# Side-chain changes in a minibinder against GTP pyrophosphokinase

An arginine on a strand, sharing the site with a glutamate and two glycines, marked this surface of GTP pyrophosphokinase from Pseudomonadota. All structures and effects on binding came from computational prediction, and none was measured.

Target sequence: MATKKNASTVASVIERDDDFRVWLEANHKRFLNLKDAVVSIITNLATENGIEVLAIEGRSKDIDSAVEKVRRKDYTQPQSQMTDITGVRVIVYFESDVAKISQVIRSAFRVDEKNSSNTDERMSADQVGYRSVHFVCDLGDDRIKLPEFQSLKDLKFEFQIRTVLQHA

Starting binder: NDDDDDDDDKEWLKQQRSERMPLVAKAFAKLLEVKKEENGGGPLSPEQMMEVLKEGFEIYKTLFQ

The two are predicted to dock like this:
Amino acid sequence: MATKKNASTVASVIERDDDFRVWLEANHKRFLNLKDAVVSIITNLATENGIEVLAIEGRSKDIDSAVEKVRRKDYTQPQSQMTDITGVRVIVYFESDVAKISQVIRSAFRVDEKNSSNTDERMSADQVGYRSVHFVCDLGDDRIKLPEFQSLKDLKFEFQIRTVLQHA
Amino acid sequence: NDDDDDDDDKEWLKQQRSERMPLVAKAFAKLLEVKKEENGGGPLSPEQMMEVLKEGFEIYKTLFQ
């Protein structure tokens, strides 16, 4: 689409940012509902799989912060490119728990392996002392067929998995 | 680079969590449990105690990032 080449013009950038803000405002309840749903799902699955977690936290990115990120990253299609509007942080004790919760995430959600794999490899190589792993996900086709999830179609979210104890 | 990791950390810092100090206490209790098992249930030496305190400070930093 020719408008990608015009994203650097002032009028084009202002229109992009305004359109994204309107979209965020129109959909903010969907992001909050997504956060609550994902936190509930992963909490129950961690318990059923006997994985000891310190905390599972959810957040929805502030709208002004999201628009600022569009400008900083120069996203041309921010609705599809920003995958962290909804974030869920899972804090586990040991590195072995990272592998366990990661398998649960992969079985429970549709994972964007290309982006998740790249994030995992980069962060592993750069981090000293503590592990941090990211997954880019959506709920998957089967869940969005259920009445309680239909409004969350096409929304992406990110997991951040962190350890709190330094021993393997 | 710094931008992607910093964005995640900054966004989590913007969320106020009144429950963070109880999480620190819970993680520290787990740390002590692990150290006691490694020590056969006996008292920790001054050197072992210093290691526990240093790791406890890292727990605090991790949970408040």

The 65-residue binder laid its first helix along the target, with Trp12 over the strands at Gly58, Gly87 and Arg89. Binder Leu23, Ala27, Ile59 and Leu63 covered a hydrophobic patch around target Leu54 and Val164. Each trial was made on, and compared with, the best design so far, called the template.

## 1. Aspartate 8 to asparagine

Changing aspartate 8 to asparagine left computed binding about level, and the template stood. The neutral amide avoided the like charges of target Asp84 and Glu158 and hydrogen-bonded to Arg59, without evident benefit.

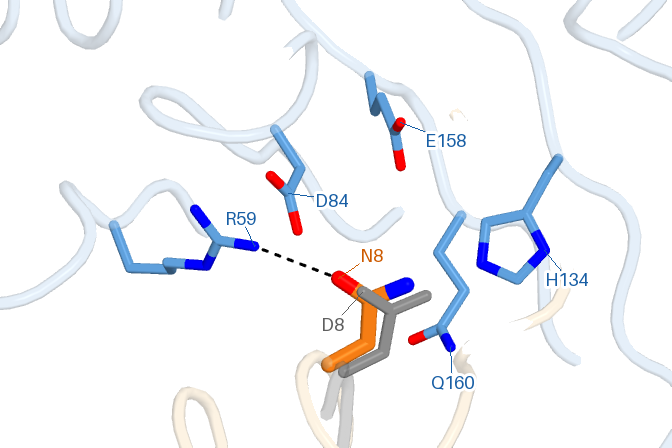
Aspartate 8 (old, gray) to asparagine (new, orange), with target Arg59, Asp84 and Glu158 in blue. Each close-up shows one of several predicted models, with close polar atoms joined by dashes; the description keeps to bonds found in a majority of the models.

## 2. Glutamine 15 to arginine, threonine 62 to lysine

Computed binding hardly moved with glutamine 15 to arginine and threonine 62 to lysine, so neither was kept. Position 15 stopped resting against target Arg59, while the lysine settled against target Tyr130, possibly an even trade.

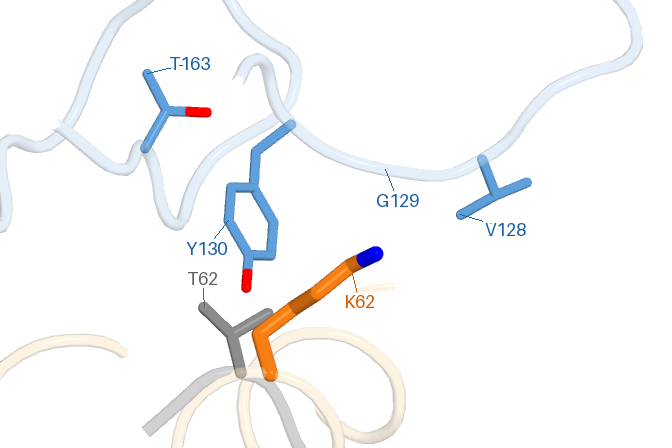
Threonine 62 to lysine, with target Tyr130 and Thr163.

## 3. Aspartate 5 to asparagine, aspartate 7 to glutamate

Aspartate 5 to asparagine with aspartate 7 to glutamate made little difference to computed binding, and both were dropped. Position 5 had no lasting contact either way. Position 7 lost its salt bridge to target Arg72, which suggested that the bridge contributed little.

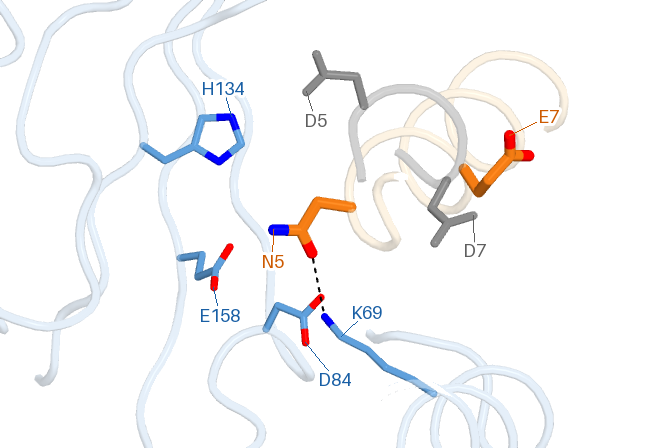
Aspartate 5 to asparagine and aspartate 7 to glutamate, old binder overlaid on the new pose, with target Lys69 and His134.

## 4. Tryptophan 12 to phenylalanine, methionine 50 to alanine

With tryptophan 12 to phenylalanine and methionine 50 to alanine, computed binding held steady and the template remained. The smaller ring covered nearly the same target surface, missing only Gly87. Neither residue at position 50 engaged the target.

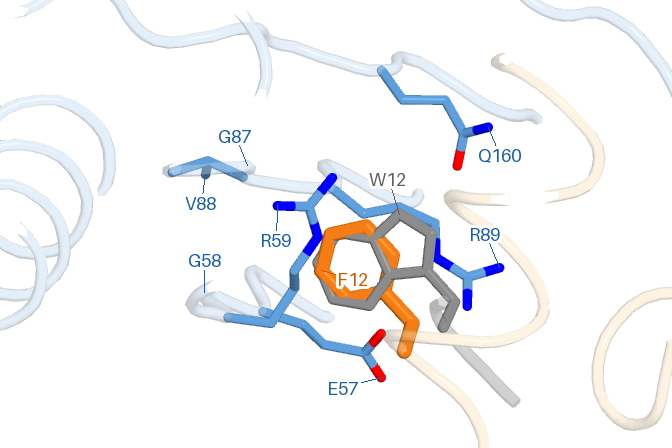
Tryptophan 12 to phenylalanine, with target Gly58, Gly87 and Arg89.

## 5. Glutamine 16 to histidine

Glutamine 16 to histidine sent computed binding up and entered the template. The glutamine had lacked a stable partner, whereas the histidine lay against target Glu57 and hydrogen-bonded to the Gly58 backbone. Glycine leaves its backbone accessible, which probably suited a flat, polar ring.

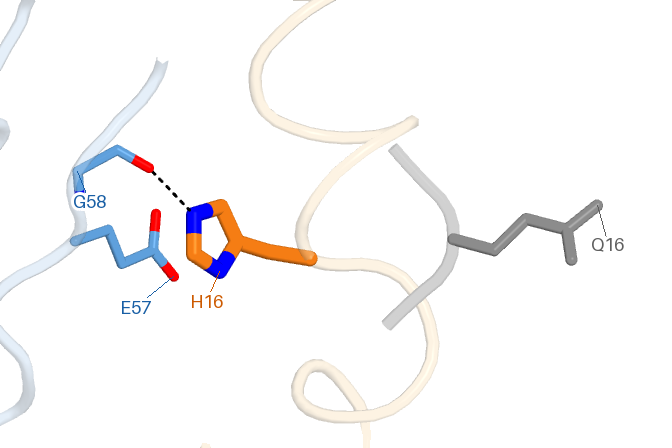
Glutamine 16 to histidine, old binder overlaid on the new pose, with target Glu57 and Gly58.

## 6. Leucine 23 to isoleucine, lysine 30 to alanine

After leucine 23 to isoleucine and lysine 30 to alanine, computed binding went down sharply, and the pair was discarded. The isoleucine still met target Leu54 and Ala55. The alanine retained target Tyr93 but lost the Glu52 salt bridge and contact with Phe94 and Leu165. Shortening the lysine was the likelier cause, though it was not tested alone.

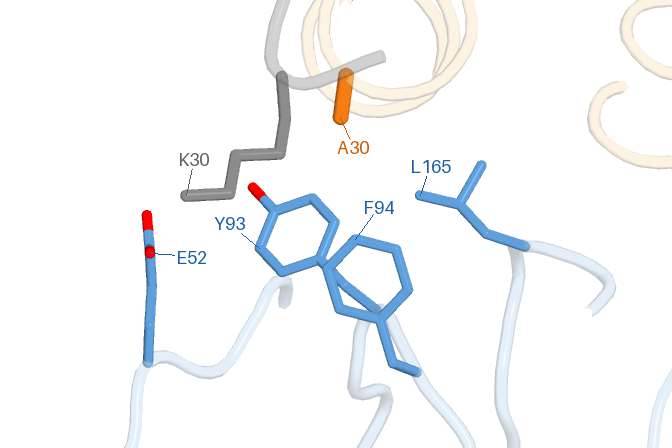
Lysine 30 to alanine, with target Glu52, Tyr93, Phe94 and Leu165.

## 7. Histidine 16 to aspartate, alanine 27 to valine

Histidine 16 to aspartate and alanine 27 to valine drove computed binding far down and were not kept. The aspartate lost hold of target Glu57 and Gly58, plausibly repelled by the glutamate. The valine still touched target Leu54, but its bulk may also have cost something.

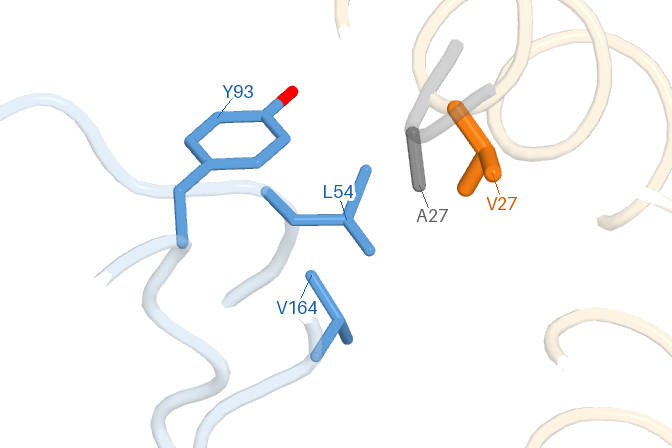
Alanine 27 to valine, with target Leu54, Tyr93 and Val164.

## 8. Arginine 20 to glutamate

The single change of arginine 20 to glutamate took computed binding steeply down, so arginine stayed. It had formed a salt bridge with target Glu57 despite lying near Arg89. The glutamate found no partner, and binder His16 also lost its packing against Glu57, consistent with charge repulsion unsettling this region.

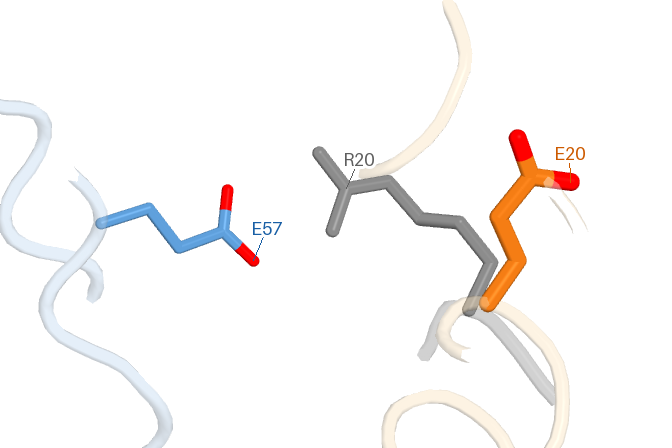
Arginine 20 to glutamate, with target Glu57.

## 9. Lysine 26 to glutamine

Lysine 26 to glutamine gave essentially unchanged computed binding and was not adopted. Both side chains leaned on target Leu54, and an added hydrogen bond to Tyr93 brought no clear advantage.

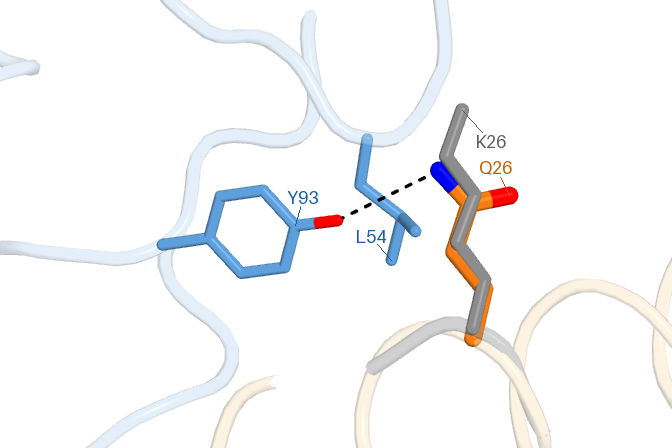
Lysine 26 to glutamine, with target Leu54 and Tyr93.

## 10. Aspartate 7 to glutamate, tryptophan 12 to phenylalanine

When aspartate 7 to glutamate was paired with tryptophan 12 to phenylalanine, computed binding went up, and both joined the template. The phenylalanine covered the same target residues as the tryptophan, and the previously free position 7 only grazed target Ser65. These contacts did not explain the gain. Each change had appeared in a neutral pair before binder His16 arrived, so context may have mattered.

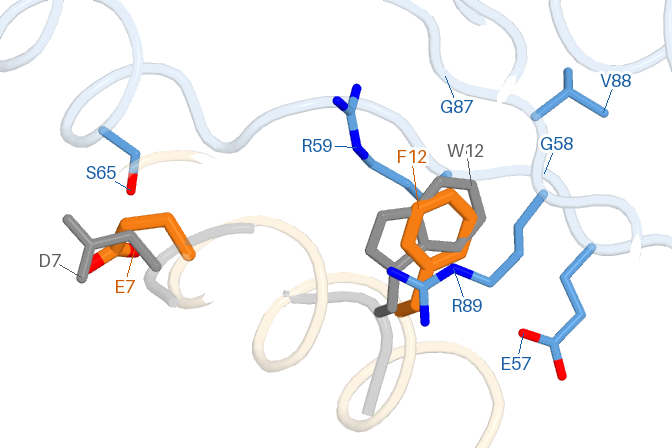
Tryptophan 12 to phenylalanine and aspartate 7 to glutamate, with target Gly58, Ser65 and Arg89.

## 11. Phenylalanine 12 to serine, alanine 27 to glycine

Phenylalanine 12 to serine plus alanine 27 to glycine brought computed binding down heavily, and the template was retained. The serine lost all the ring's contacts, the glycine merely brushed target Leu54 and Tyr93, and the binder shifted. Losing the ring probably mattered, although glycine can also destabilize a helix.

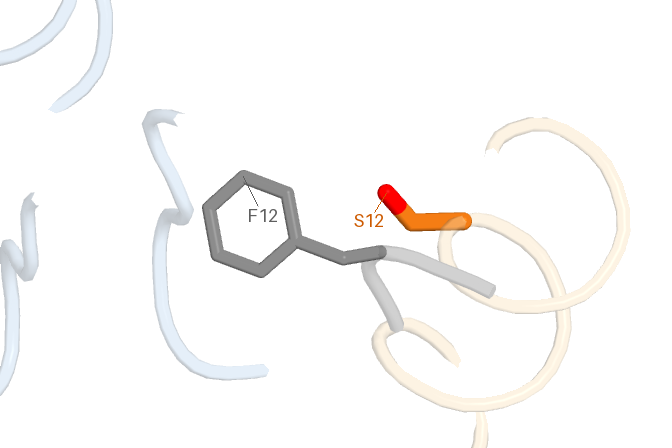
Phenylalanine 12 to serine, old binder overlaid on the new pose.

## 12. Methionine 50 to leucine

Methionine 50 to leucine left computed binding flat and was set aside. Neither side chain, on the binder's second helix, made lasting contact with the target.

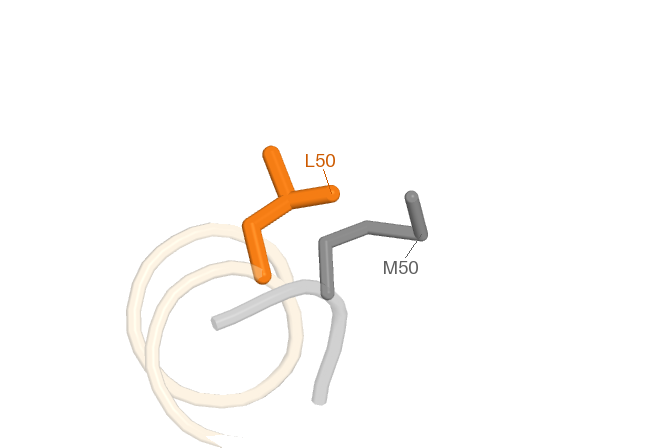
Methionine 50 to leucine, with no target residue near enough to draw.

## 13. Aspartate 6 to glutamate, histidine 16 to asparagine

With aspartate 6 to glutamate and histidine 16 to asparagine, computed binding went down, and neither was carried forward. Position 6 stayed free, and the asparagine preserved the contacts with target Glu57 and Gly58. Binder Asp4 lost a salt bridge to target Lys73, but the changed residues' own contacts offered no explanation.

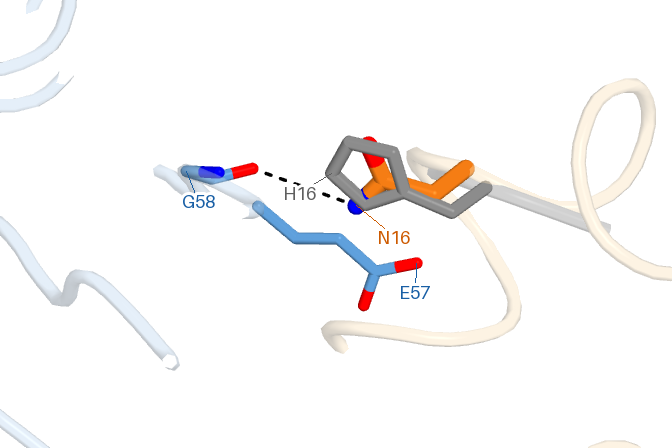
Histidine 16 to asparagine, with target Glu57 and Gly58.

## 14. Arginine 20 to methionine

Changing arginine 20 to methionine moved computed binding down, and arginine again stayed. The methionine only skimmed target Glu57 and Arg89. The loss was smaller than with glutamate, as expected if a neutral residue forfeited the salt bridge without adding repulsion.

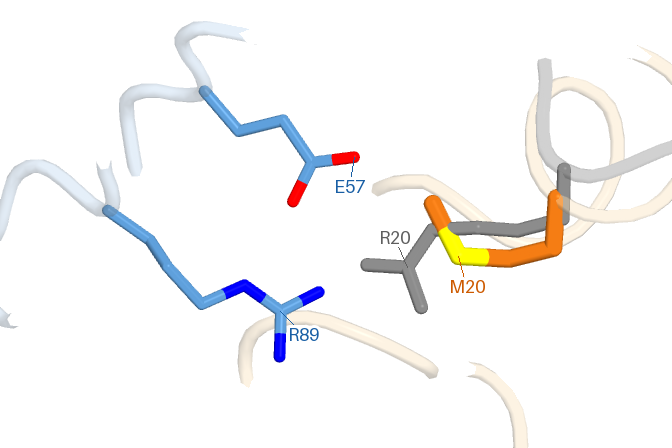
Arginine 20 to methionine, with target Glu57 and Arg89.

## 15. Aspartate 8 to glutamine, aspartate 9 to asparagine

Aspartate 8 to glutamine and aspartate 9 to asparagine pushed computed binding up, giving a new template. The pair gave up salt bridges to target Arg59, Arg89 and Arg162, with Gln8 now hydrogen-bonding to target Glu158 and Asn9 to target Gln160. Binder Glu7 and Glu11 gained bridges to target Arg72 and Arg59, respectively. Removing charge near target Asp84 may have helped, though neutralizing position 8 alone had not sufficed in trial 1.

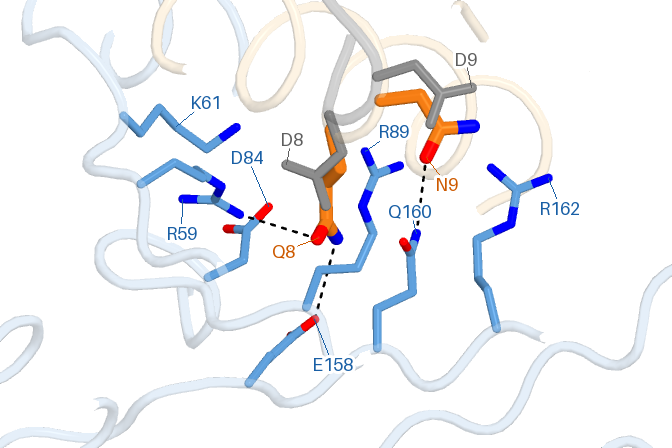
Aspartate 8 to glutamine and aspartate 9 to asparagine, with target Asp84, Glu158 and Gln160.

## 16. Isoleucine 59 to arginine

After isoleucine 59 to arginine, computed binding went far down, and the change was discarded. The arginine hydrogen-bonded to the target backbone at Gly129 and Val164 and lay against Val164 and Gln166, but lost the isoleucine's contact with Leu165. Placing a charge on this hydrophobic patch probably cost more than the new bonds returned.

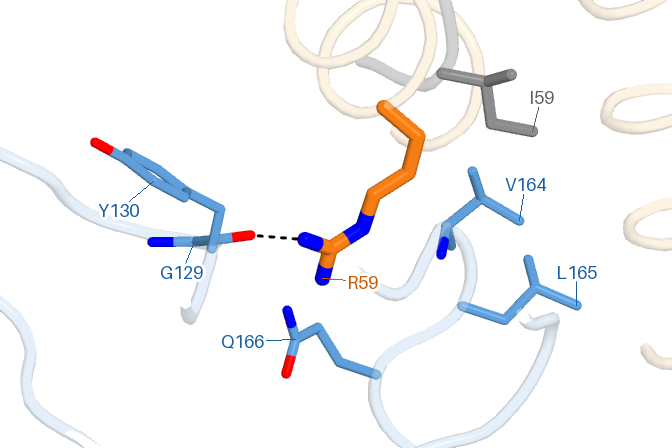
Isoleucine 59 to arginine, with target Gly129, Val164, Leu165 and Gln166.

## What the predictions favored

The best design came from trial 15, with computed binding far above the start and a confidently predicted interface. It carried Glu7, Gln8, Asn9, Phe12 and His16.

Final binder: NDDDDDEQNKEFLKQHRSERMPLVAKAFAKLLEVKKEENGGGPLSPEQMMEVLKEGFEIYKTLFQ

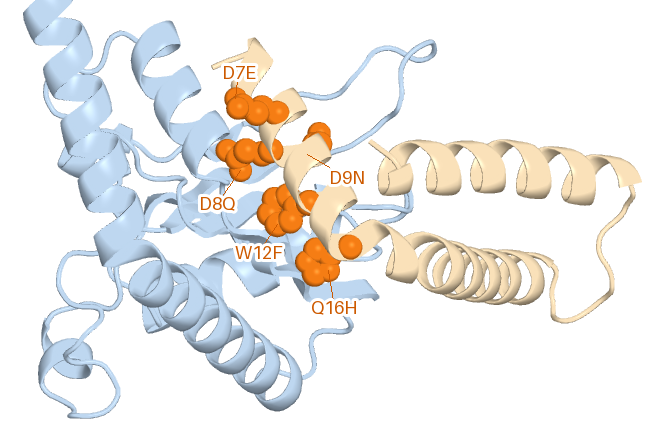
The final complex, with the target pale blue, the binder pale orange and the changed side chains as orange spheres.

At the target's strands, the predictions favored an aromatic ring at binder position 12, histidine at 16 against the Gly58 backbone, and arginine at 20 opposite Glu57. Near the binder's N-terminus, they favored neutral amides together at 8 and 9, with acids at 4, 7 and 11 facing the target's lysines and arginines.

The target patch around Leu54, Val164 and Leu165 was best matched by nonpolar binder residues at 23, 27, 31, 59 and 63, with lysine at 30 reaching target Glu52. The predictions argued most directly against glutamate or methionine at 20 and arginine at 59. On the evidence of paired changes, they also disfavored serine at 12, aspartate or asparagine at 16, valine or glycine at 27, and alanine at 30.